The binder, an antibody Fv, covers a patch of helices and loops on a putative homing endonuclease from Candidatus Woesebacteria bacterium RBG_13_36_22. The patch draws on both ends of the target sequence, which may be one domain of the protein. All structures and binding changes here come from computation, and none is confirmed by measurement.

Target: MKIDRAKVYDKYGGHCAYCGVIITIKQMQVDHLWPLCLSYRLPEVNLNRSENLMPSCRKCNNHKHRMQLEMWRSELALQVTRLRKNTQFDRALRFGQVKITECRIVFYFESVIGV

Starting design: VH: EVQLVQSGAEVKKPGASVKVSCKASGYTFTNNNVYWVRQAPGQGLEWIGEIHENLGNTNFNEKFKSRATLTVDTSTSTAYLELSSLRSEDTAVYYCARFVEYQYWGQGTLVTVSS VL: DIQMTQSPSSLSASVGDRVTITCKASQNVNTVVAWFQQKPGKAPKGLIRSTDTLLSGVPSRFSGSGSGTDFTLTISSLQPEDFATYYCQQRYNRLWTFGQGTKVEIK

Predicted starting complex, target first:
């Protein structure tokens, strides 16, 4: 089944499904919410169905790569912890140039209604 | 219940500026976009631009780029459209809307520009 | 700029009639076209995205078709609540544009 890029693009109105940044159809990457590499483990599931196809910006697509969504959410949640090991970042915290906000990672598609 | 509540009607002279507010009720700003559309009396709809609720990314109709400013105040869940150098042809009802499905529109703000 | 031209600009119809509204884009917009309904004094309401995908809560009597430059909104059996102005919108490029509108009136 061929992927209809225009329908994927319009799914979230030309926004990245994950971070919500505005993209063009040419900039869009089509991401599989369930990675295609799982297709032989799920033979009765068509992973190219529109429900599994997500419009993505390049940055989100590159970072998520082939990770399952919850694995990627966990990776994103660790970013600040990893940054605190960097001496320059720690110094910026100590001198009040940066403030840390603890929050749950919520993707754009999870916060919108009607898809 | 999700609502977008806009500021009241305005009467302005040519050359002035107007700032229309759009406050979210029943939800807080997240990874969504706020859209701005206007409608001159007896005429059709005209897209002005959009702004991301958290990231502040903007995209504008070229017609308005030099005169329009879109901002958000995440602490009050309020988006703003400011239009400068007003002309009589800017007389219109100005709407804000959420991106997905366009089901959530503000009630509209009439801006009248007359000498 | 991509222009969206609707026809007719207005039409008169009776309850139960089949109504067809067309929208022509000045450039290829693939299938990235939406349709909106607006009643007097009210904000617009989305009906269809991606040419033929009905939005949540929209009655099945509404349908859309087309691709490239020519698009159609069809109401299979007009109801009293369907008397309104209808707009198409292209969303293919980042300079989104609406058609000029088609007013559907009581005959």
């Amino acid at each position: 089944m061929k992927i209809d890029r225009a329908k994927v693009y319009d799914k979230y109105g030309g926004h990245c499904a994950y971070c919500g940044v505005i993209i063009t159809i040419k900039q869009m990457q089509v991401d599989h919410l369930w990675p295609l590499c799982l297709s032989y483990r799920l033979p009765e599931v068509n992973l190219n169905r529109s429900e599994n196809l997500m419009p993505s910006c390049r940055k989100c697509n590159n970072h998520k790569h082939r990770m399952q969504l919850e694995m990627w959410r966990s990776e994103l949640a660790l970013q600040v912890t990893r940054l605190r090991k960097n001496t320059q970042f720690d110094r910026a915290l100590r001198f009040g140039q940066v403030k840390i906000t603890e929050c749950r990672i919520v993707f754009y598609f999870e916060s919108v209604i009607g898809v | 219940e999700v609502q977008l509540v806009q500021s009241g009607a305005e009467v302005k002279k040519p050359g002035a500026s107007v700032k229309v507010s759009c406050k979210a009720s029943g939800y807080t700003f997240t990874n969504n976009n706020v859209y701005w559309v206007r409608q001159a009396p007896g005429q059709g709809l005209e897209w002005i631009g959009e702004i991301h609720e958290n990231l502040g990314n903007t995209n504008f109709n070229e017609k308005f780029k030099s005169r329009a400013t879109l901002t958000v105040d995440t602490s009050t869940s309020t988006a703003y459209l400011e239009l400068s150098s007003l002309r009589s042809e800017d007389t219109a009802v100005y709407y804000c809307a959420r991106f997905v499905e366009y089901q959530y529109w503000g009630q509209g703000t009439l801006v009248t520009v007359s000498s | 700029d991509i222009q969206m031209t609707q026809s007719p600009s207005s039409l008169s119809a009776s309850v139960g009639d089949r109504v067809t509204i067309t929208c022509k884009a000045s450039q290829n917009v693939n299938t990235v076209v939406a349709w909106f309904q607006q009643k007097p004094g009210k904000a617009p309401k989305g009906l269809i995205r991606s040419t033929d995908t009905l939005l949540s809560g929209v009655p099945s009597r509404f349908s859309g078709s087309g691709s490239g430059t020519d698009f159609t909104l069809t109401i299979s059996s007009l109801q009293p609540e369907d008397f309104a102005t209808y707009y198409c919108q292209q969303r293919y490029n980042r300079l989104w544009t609406f058609g000029q509108g088609t007013k559907v009136e009581i005959k």

Numbering runs sequentially along each chain. The light chain mainly faces the target helix bearing Ala6, Lys7 and Asp10, while the heavy chain meets target loop residues His15, Cys19 and Gly20 and the helix around Tyr108. Each candidate is built on and compared with the template, the best design so far.

Heavy-chain Asn33 hydrogen-bonds to target His15, while heavy-chain His52 bonds to the backbone of target Cys19 and rests on Gly20. Are Asn33 to His and His52 to Phe tolerated without loss of affinity?

Prediction: Yes, affinity even improves, and this becomes the template. His33 keeps its bond, Phe52 trades its bond for packing, and both rings reach target Tyr108, suggesting useful aromatic contact. Light-chain Arg94 also gains hydrogen bonds to target Tyr9 and Gly13.

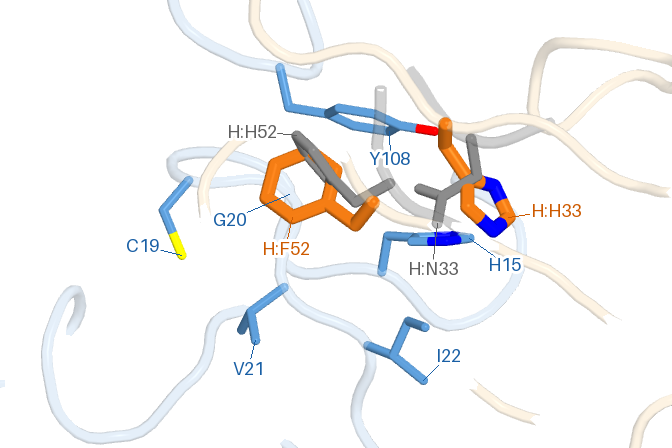
Heavy-chain Asn33 to His and His52 to Phe, with old side chains gray, new ones orange, and target residues including His15, Cys19 and Tyr108 blue. Here and below, any dashes link polar atoms that lie close in one sampled model; the text counts only contacts that most of the models share.

Light-chain Val32 lies against target Asp10, and heavy-chain Gly26 has no regular contact. How would you characterise the effect of Val32 to Phe with Gly26 to Val?

Prediction: Strongly unfavourable, with no reliable placement on the target. The ring may crowd the helix, or the heavy-chain loop may need glycine's flexibility.

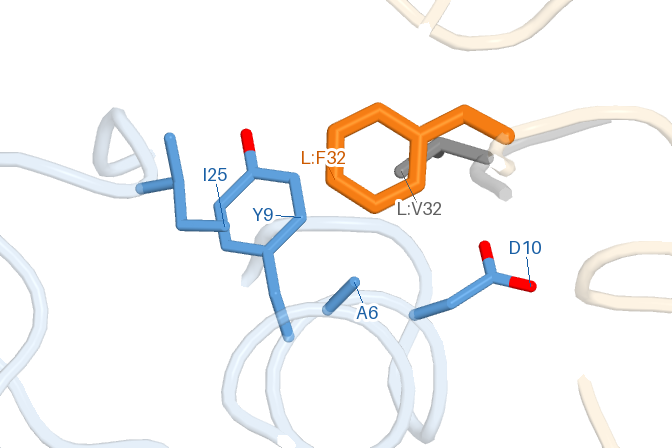
Light-chain Val32 to Phe near target Ala6, Tyr9 and Asp10.

Light-chain Ser50 touches target Lys7 and hydrogen-bonds to Asp10 through backbone and side chain. Heavy-chain Glu101 and Tyr104 make no lasting contact. In which direction do Ser50 to Tyr, Glu101 to Gly and Tyr104 to Trp push binding?

Prediction: Sharply downward, leaving the complex uncertain. Tyrosine's hydroxyl sits much farther out than serine's and probably cannot serve the same bond.

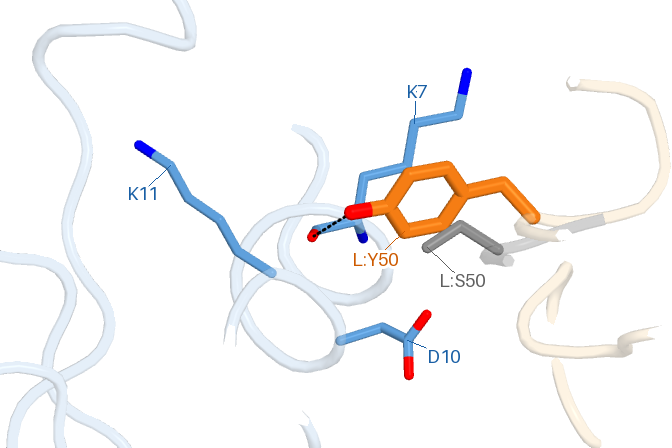
Light-chain Ser50 to Tyr near target Lys7, Asp10 and Lys11.

Heavy-chain Tyr35 grazes target His15, heavy-chain Phe52 covers target Cys19, Gly20 and Tyr108, and light-chain Val32 meets target Asp10. Does affinity survive Tyr35 to His, Phe52 to Thr and Val32 to Phe?

Prediction: No, much is lost, and no dependable arrangement emerges. Phe32 is again suspect, though threonine also removes a broad packing surface.

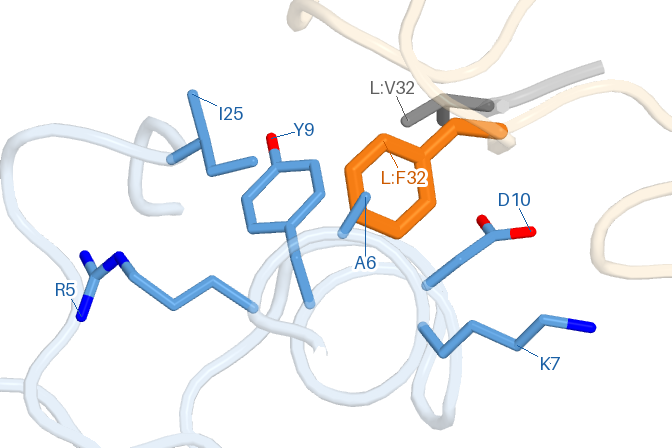
Light-chain Val32 to Phe, laid onto the template's pose, near target Ala6 and Asp10.

Light-chain Arg94 hydrogen-bonds to target Tyr9 and the Gly13 backbone and leans on Ile22. Light-chain Val32 still adjoins target Asp10. What is the effect of Arg94 to Asn with Val32 to Tyr?

Prediction: Binding suffers badly, and the Fv cannot be placed with confidence. Asparagine likely lacks arginine's reach, while tyrosine adds bulk beside the helix.

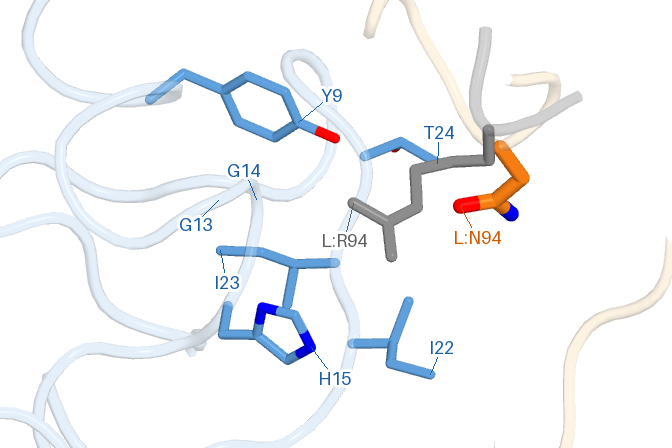
Light-chain Arg94 to Asn, laid onto the template's pose, near target Tyr9, Gly13 and Ile22.

Light-chain Asn30 rests on target Ala6, and light-chain Arg94 spans target Tyr9, Gly13 and Ile22. Which way do Asn30 to Val and Arg94 to Phe move binding?

Prediction: Far downward, without a trustworthy complex. Phenylalanine cannot donate arginine's hydrogen bonds, a plausible cause, although Val30 may contribute.

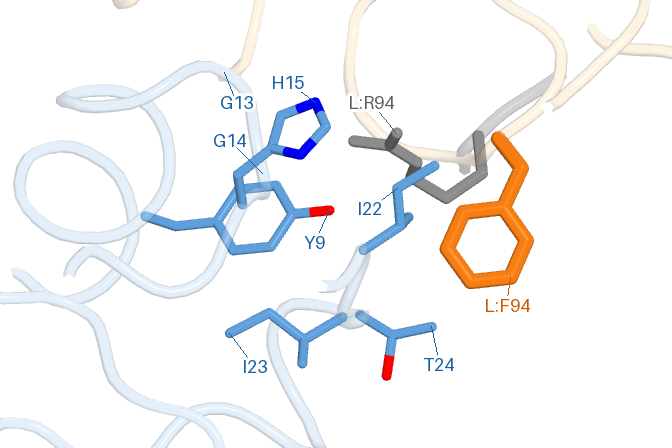
Light-chain Arg94 to Phe near target Tyr9, Gly13 and Ile22.

Heavy-chain His33 bonds to target His15 and packs against Tyr108. Light-chain Arg91 only brushes target Tyr9 and Asp10 in this template. Are His33 to Lys and Arg91 to Lys tolerated?

Prediction: No, affinity falls steeply and the binding mode is unresolved. Flexible lysine may be a poor substitute for either the compact ring or arginine's flat, charged tip.

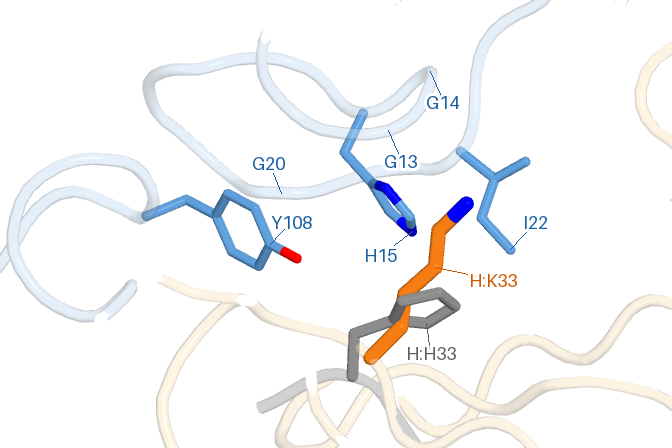
Heavy-chain His33 to Lys, laid onto the template's pose, near target His15 and Tyr108.

Light-chain Thr31 skims target Ala6, and heavy-chain Glu101 has no steady partner. How does binding respond to Thr31 to Val with Glu101 to Pro?

Prediction: Favourably, and both mutations enter the template. Val31 packs against target Ala6 and Lys7, and Pro101 lightly meets target Val112, though a few packing contacts disappear elsewhere. Replacing a hydroxyl with a methyl plausibly suits alanine and lysine's hydrocarbon stem, while proline may stiffen CDR-H3.

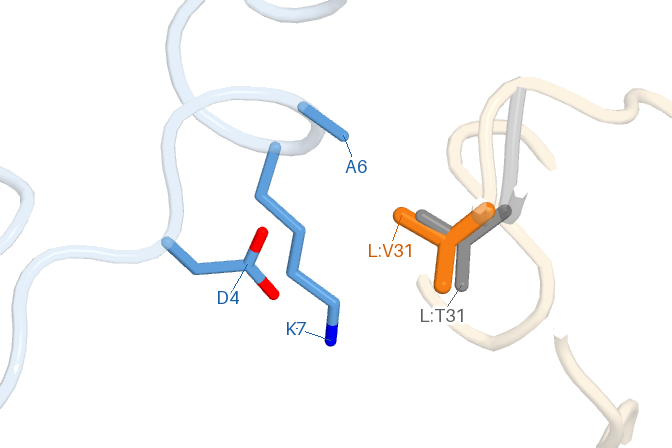
Light-chain Thr31 to Val near target Asp4, Ala6 and Lys7.

Light-chain Arg49, in the framework, grazes target Asp10 and Lys11, and light-chain Ser50 hydrogen-bonds to that aspartate. Where do Arg49 to His and Ser50 to Ile send binding?

Prediction: Steeply downward, with no convincing fit. Isoleucine puts hydrocarbon where the carboxylate had a hydroxyl partner, and losing the nearby positive charge may compound this.

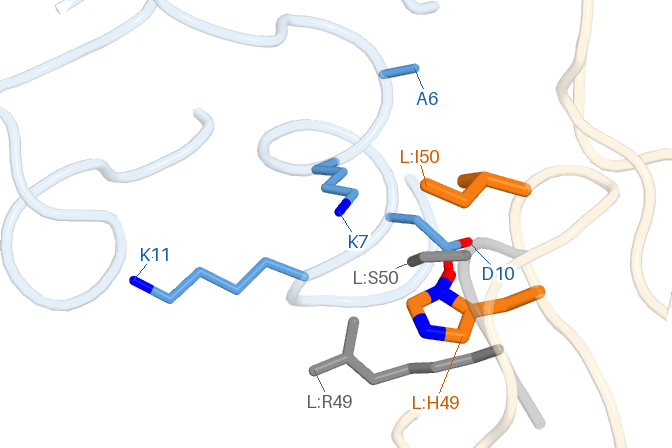
Light-chain Arg49 to His and Ser50 to Ile near target Asp10 and Lys11.

Heavy-chain Phe52 covers target Cys19, Gly20 and Tyr108. Heavy-chain Phe99 brushes target Val112, as light-chain Arg49 does target Asp10 and Lys11. Does affinity withstand Phe52 to Val, Phe99 to Tyr and Arg49 to Lys?

Prediction: No, it drops. Tyr99 reaches target Ile113 and Lys49 bonds to the target Lys11 backbone, but Val52 leaves the ring's partners for target Ile22. The lost packing probably outweighs the additions.

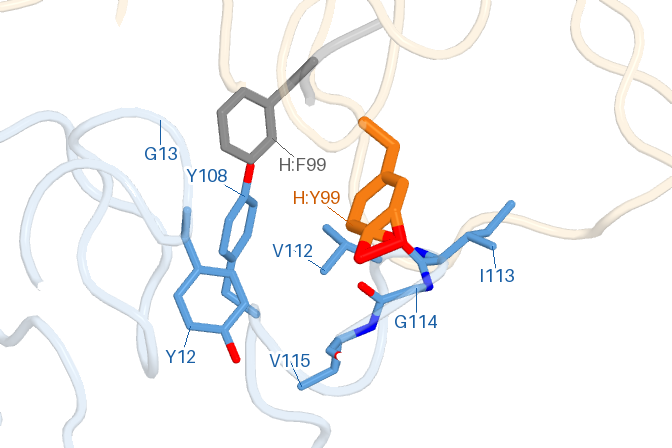
Heavy-chain Phe99 to Tyr near target Val112 and Ile113.

Light-chain Arg91 forms a salt bridge with target Asp10 in this template, and heavy-chain Tyr102 skims target Val112 and Ile113. How would you characterise Arg91 to Gln with Tyr102 to Phe?

Prediction: Very unfavourable, with the Fv's position left in doubt. Neutral glutamine cannot make the salt bridge, which seems likelier to matter than the missing tyrosine hydroxyl.

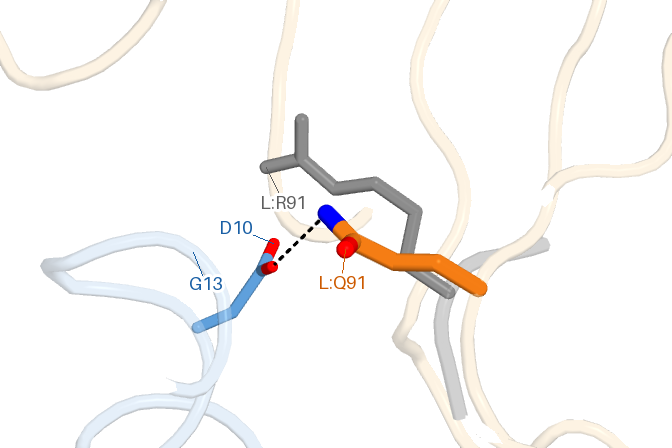
Light-chain Arg91 to Gln near target Asp10 and Gly13.

Heavy-chain His33 now nestles against target His15, Gly20 and Tyr108, hydrogen-bonding to the latter two. Light-chain Val32 packs against target Ala6 and Asp10. In which direction do His33 to Tyr and Val32 to Ala push binding?

Prediction: Far downward, and no credible complex forms. Tyrosine may overfill histidine's space, while alanine may leave a gap against the helix.

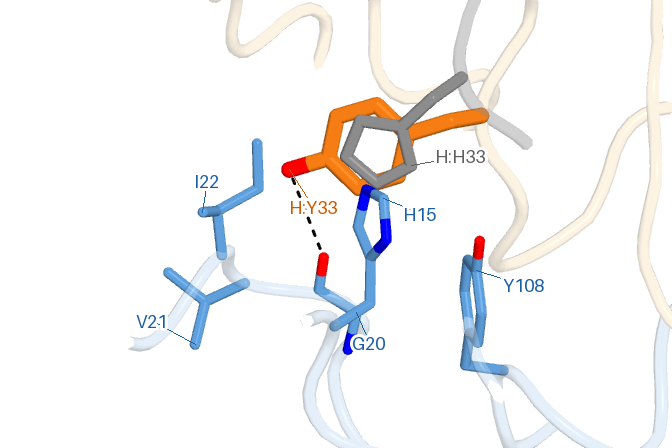
Heavy-chain His33 to Tyr near target His15, Gly20 and Tyr108.

Heavy-chain His33 and light-chain Val32 hold those same contacts, and heavy-chain Pro101 grazes target Val112. Are His33 to Asn, Pro101 to Glu and Val32 to Pro tolerated?

Prediction: No, the loss is large and the placement unreliable. Asn33 and Glu101 both featured in the starting interface, so suspicion leans toward Pro32, which could distort CDR-L1.

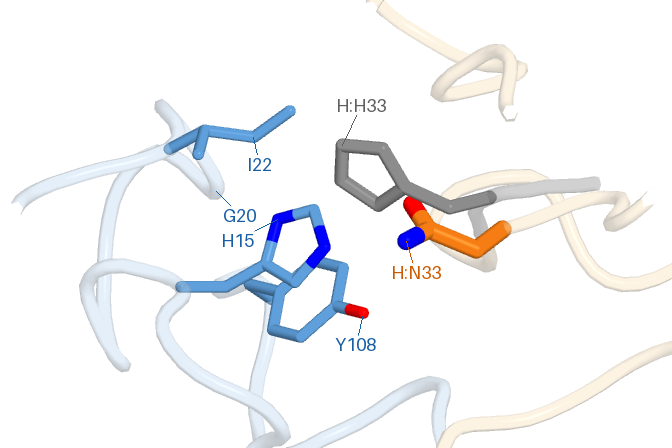
Heavy-chain His33 to Asn near target His15, Gly20 and Tyr108.

Light-chain Tyr92 rests on target Ile25, and heavy-chain Phe52 on target Cys19, Gly20 and Tyr108. What is the effect of Tyr92 to Leu with Phe52 to His?

Prediction: Unfavourable. Both smaller side chains make only glancing contact, and neither His52 nor heavy-chain His33 engages target Tyr108. Broad rings seem to fill these sites better.

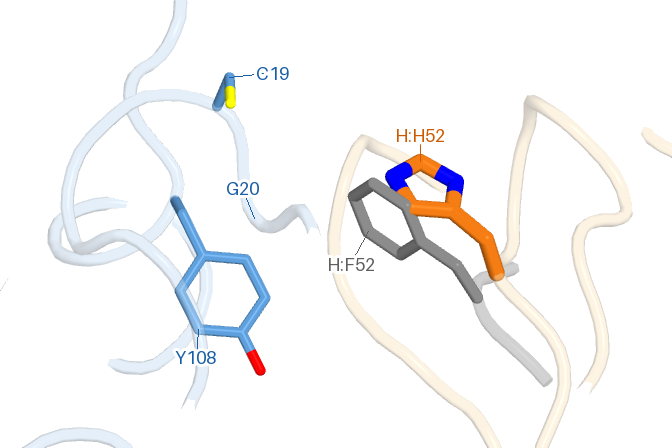
Heavy-chain Phe52 to His near target Cys19, Gly20 and Tyr108.

Heavy-chain Phe52 has those same partners, heavy-chain Tyr102 brushes target Val112 and Ile113, and light-chain Arg91 pairs with target Asp10. Which way do Phe52 to Tyr, Tyr102 to Asn and Arg91 to Lys move binding?

Prediction: Sharply downward, with no well-defined fit. Lysine keeps the charge, so arginine's shape may matter too, although the added hydroxyl at 52 or the lost ring at 102 could be responsible.

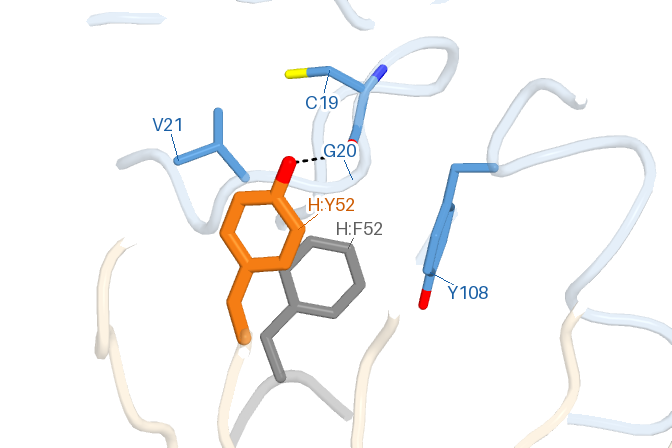
Heavy-chain Phe52 to Tyr near target Cys19, Gly20 and Tyr108.

In the heavy chain, Asn32 skims target Tyr108 and Val112, Phe99 grazes target Val112, and Asn54 has no regular contact. Is affinity preserved by Asn32 to Thr, Asn54 to Arg and Phe99 to Ile?

Prediction: Yes, it improves, and all three are carried forward. Thr32 packs against target Ser111, Arg54 hydrogen-bonds to the target Cys19 backbone, and Ile99 makes no lasting contact. Arginine's reach may help, but no mutation is tested alone.

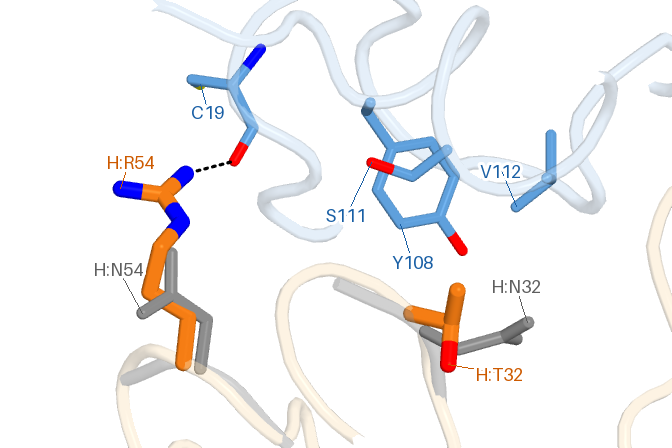
Heavy-chain Asn32 to Thr and Asn54 to Arg near target Cys19, Tyr108 and Ser111.

Heavy-chain Pro101 now packs against target Val112, light-chain Ser50 bonds to target Asp10, and light-chain Tyr92 covers target Ile25. How does binding respond to Pro101 to Ile, Ser50 to Gln and Tyr92 to His?

Prediction: It suffers greatly, and the complex is poorly determined. Glutamine is polar but longer than serine, suggesting again that position 50 has little room, though the other mutations also alter packing residues.

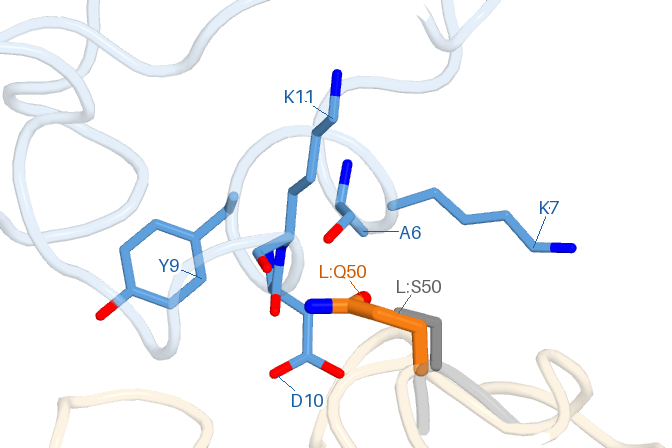
Light-chain Ser50 to Gln, laid onto the template's pose, near target Lys7 and Asp10.

Heavy-chain Leu55 brushes target Val21, and light-chain Leu95 has no steady partner. In which direction do Leu55 to Asn and Leu95 to Pro push binding?

Prediction: Upward, and both are kept. Neither new residue makes sustained contact. Light-chain Trp96 gains packing against target Gly13, and light-chain Arg94 exchanges bonds to target Tyr9 and Gly14 for one to His15. Proline may reshape CDR-L3, but the contacts do not clearly explain the gain.

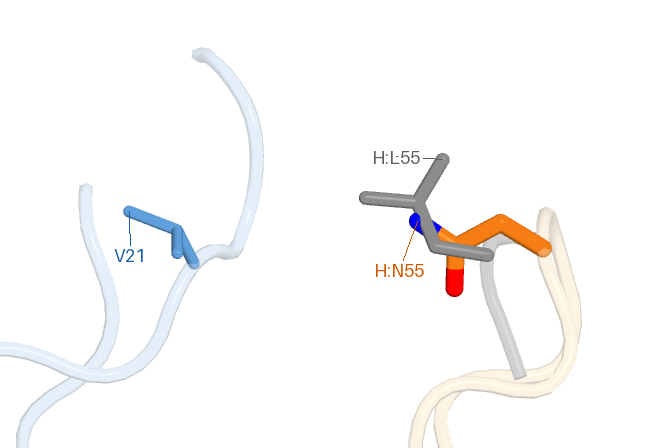
Heavy-chain Leu55 to Asn near target Val21.

This candidate is the best overall, with a confidently modelled interface and predicted binding far better than the starting design's.

Final design: VH: EVQLVQSGAEVKKPGASVKVSCKASGYTFTNTHVYWVRQAPGQGLEWIGEIFERNGNTNFNEKFKSRATLTVDTSTSTAYLELSSLRSEDTAVYYCARIVPYQYWGQGTLVTVSS VL: DIQMTQSPSSLSASVGDRVTITCKASQNVNVVVAWFQQKPGKAPKGLIRSTDTLLSGVPSRFSGSGSGTDFTLTISSLQPEDFATYYCQQRYNRPWTFGQGTKVEIK

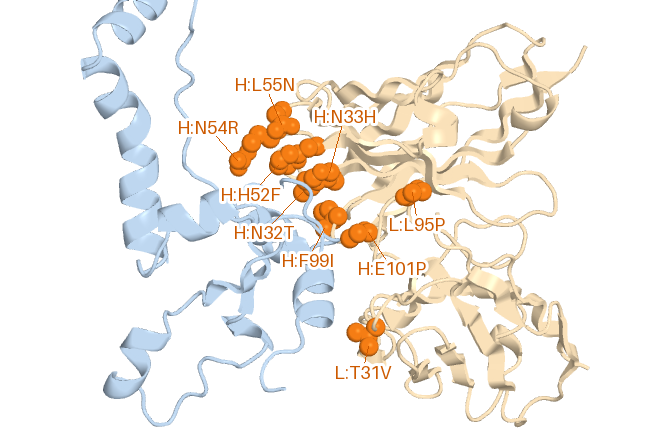
The whole final complex, with the target pale blue, the binder pale orange and side chains that differ from the start as orange spheres.

The predictions favour surrounding target Asp10 with a small hydroxyl at light-chain Ser50 and a salt bridge from light-chain Arg91. Light-chain Val31 and Val32 lay compact hydrocarbon against the same helix, and light-chain Asp52 pairs with target Lys7. Long, hydrogen-bonding light-chain Arg94 reaches target Gly13, His15 and Ile22, while light-chain Tyr92 covers target Ile25.

Around target His15, Cys19, Gly20 and Tyr108, they favour a polar ring at heavy-chain His33 and a nonpolar one at heavy-chain Phe52. Heavy-chain Glu50 bonds to target His15, and heavy-chain Arg54 finds exposed target backbone, at Val106 in the final model. Prolines at heavy-chain 101 and light-chain 95 accompany predicted gains.

The predictions discourage enlarging light-chain Ser50, resizing light-chain Val32, replacing light-chain Arg91 or Arg94, and exchanging heavy-chain His33 or Phe52. Because every candidate combines mutations, each of these preferences remains an inference.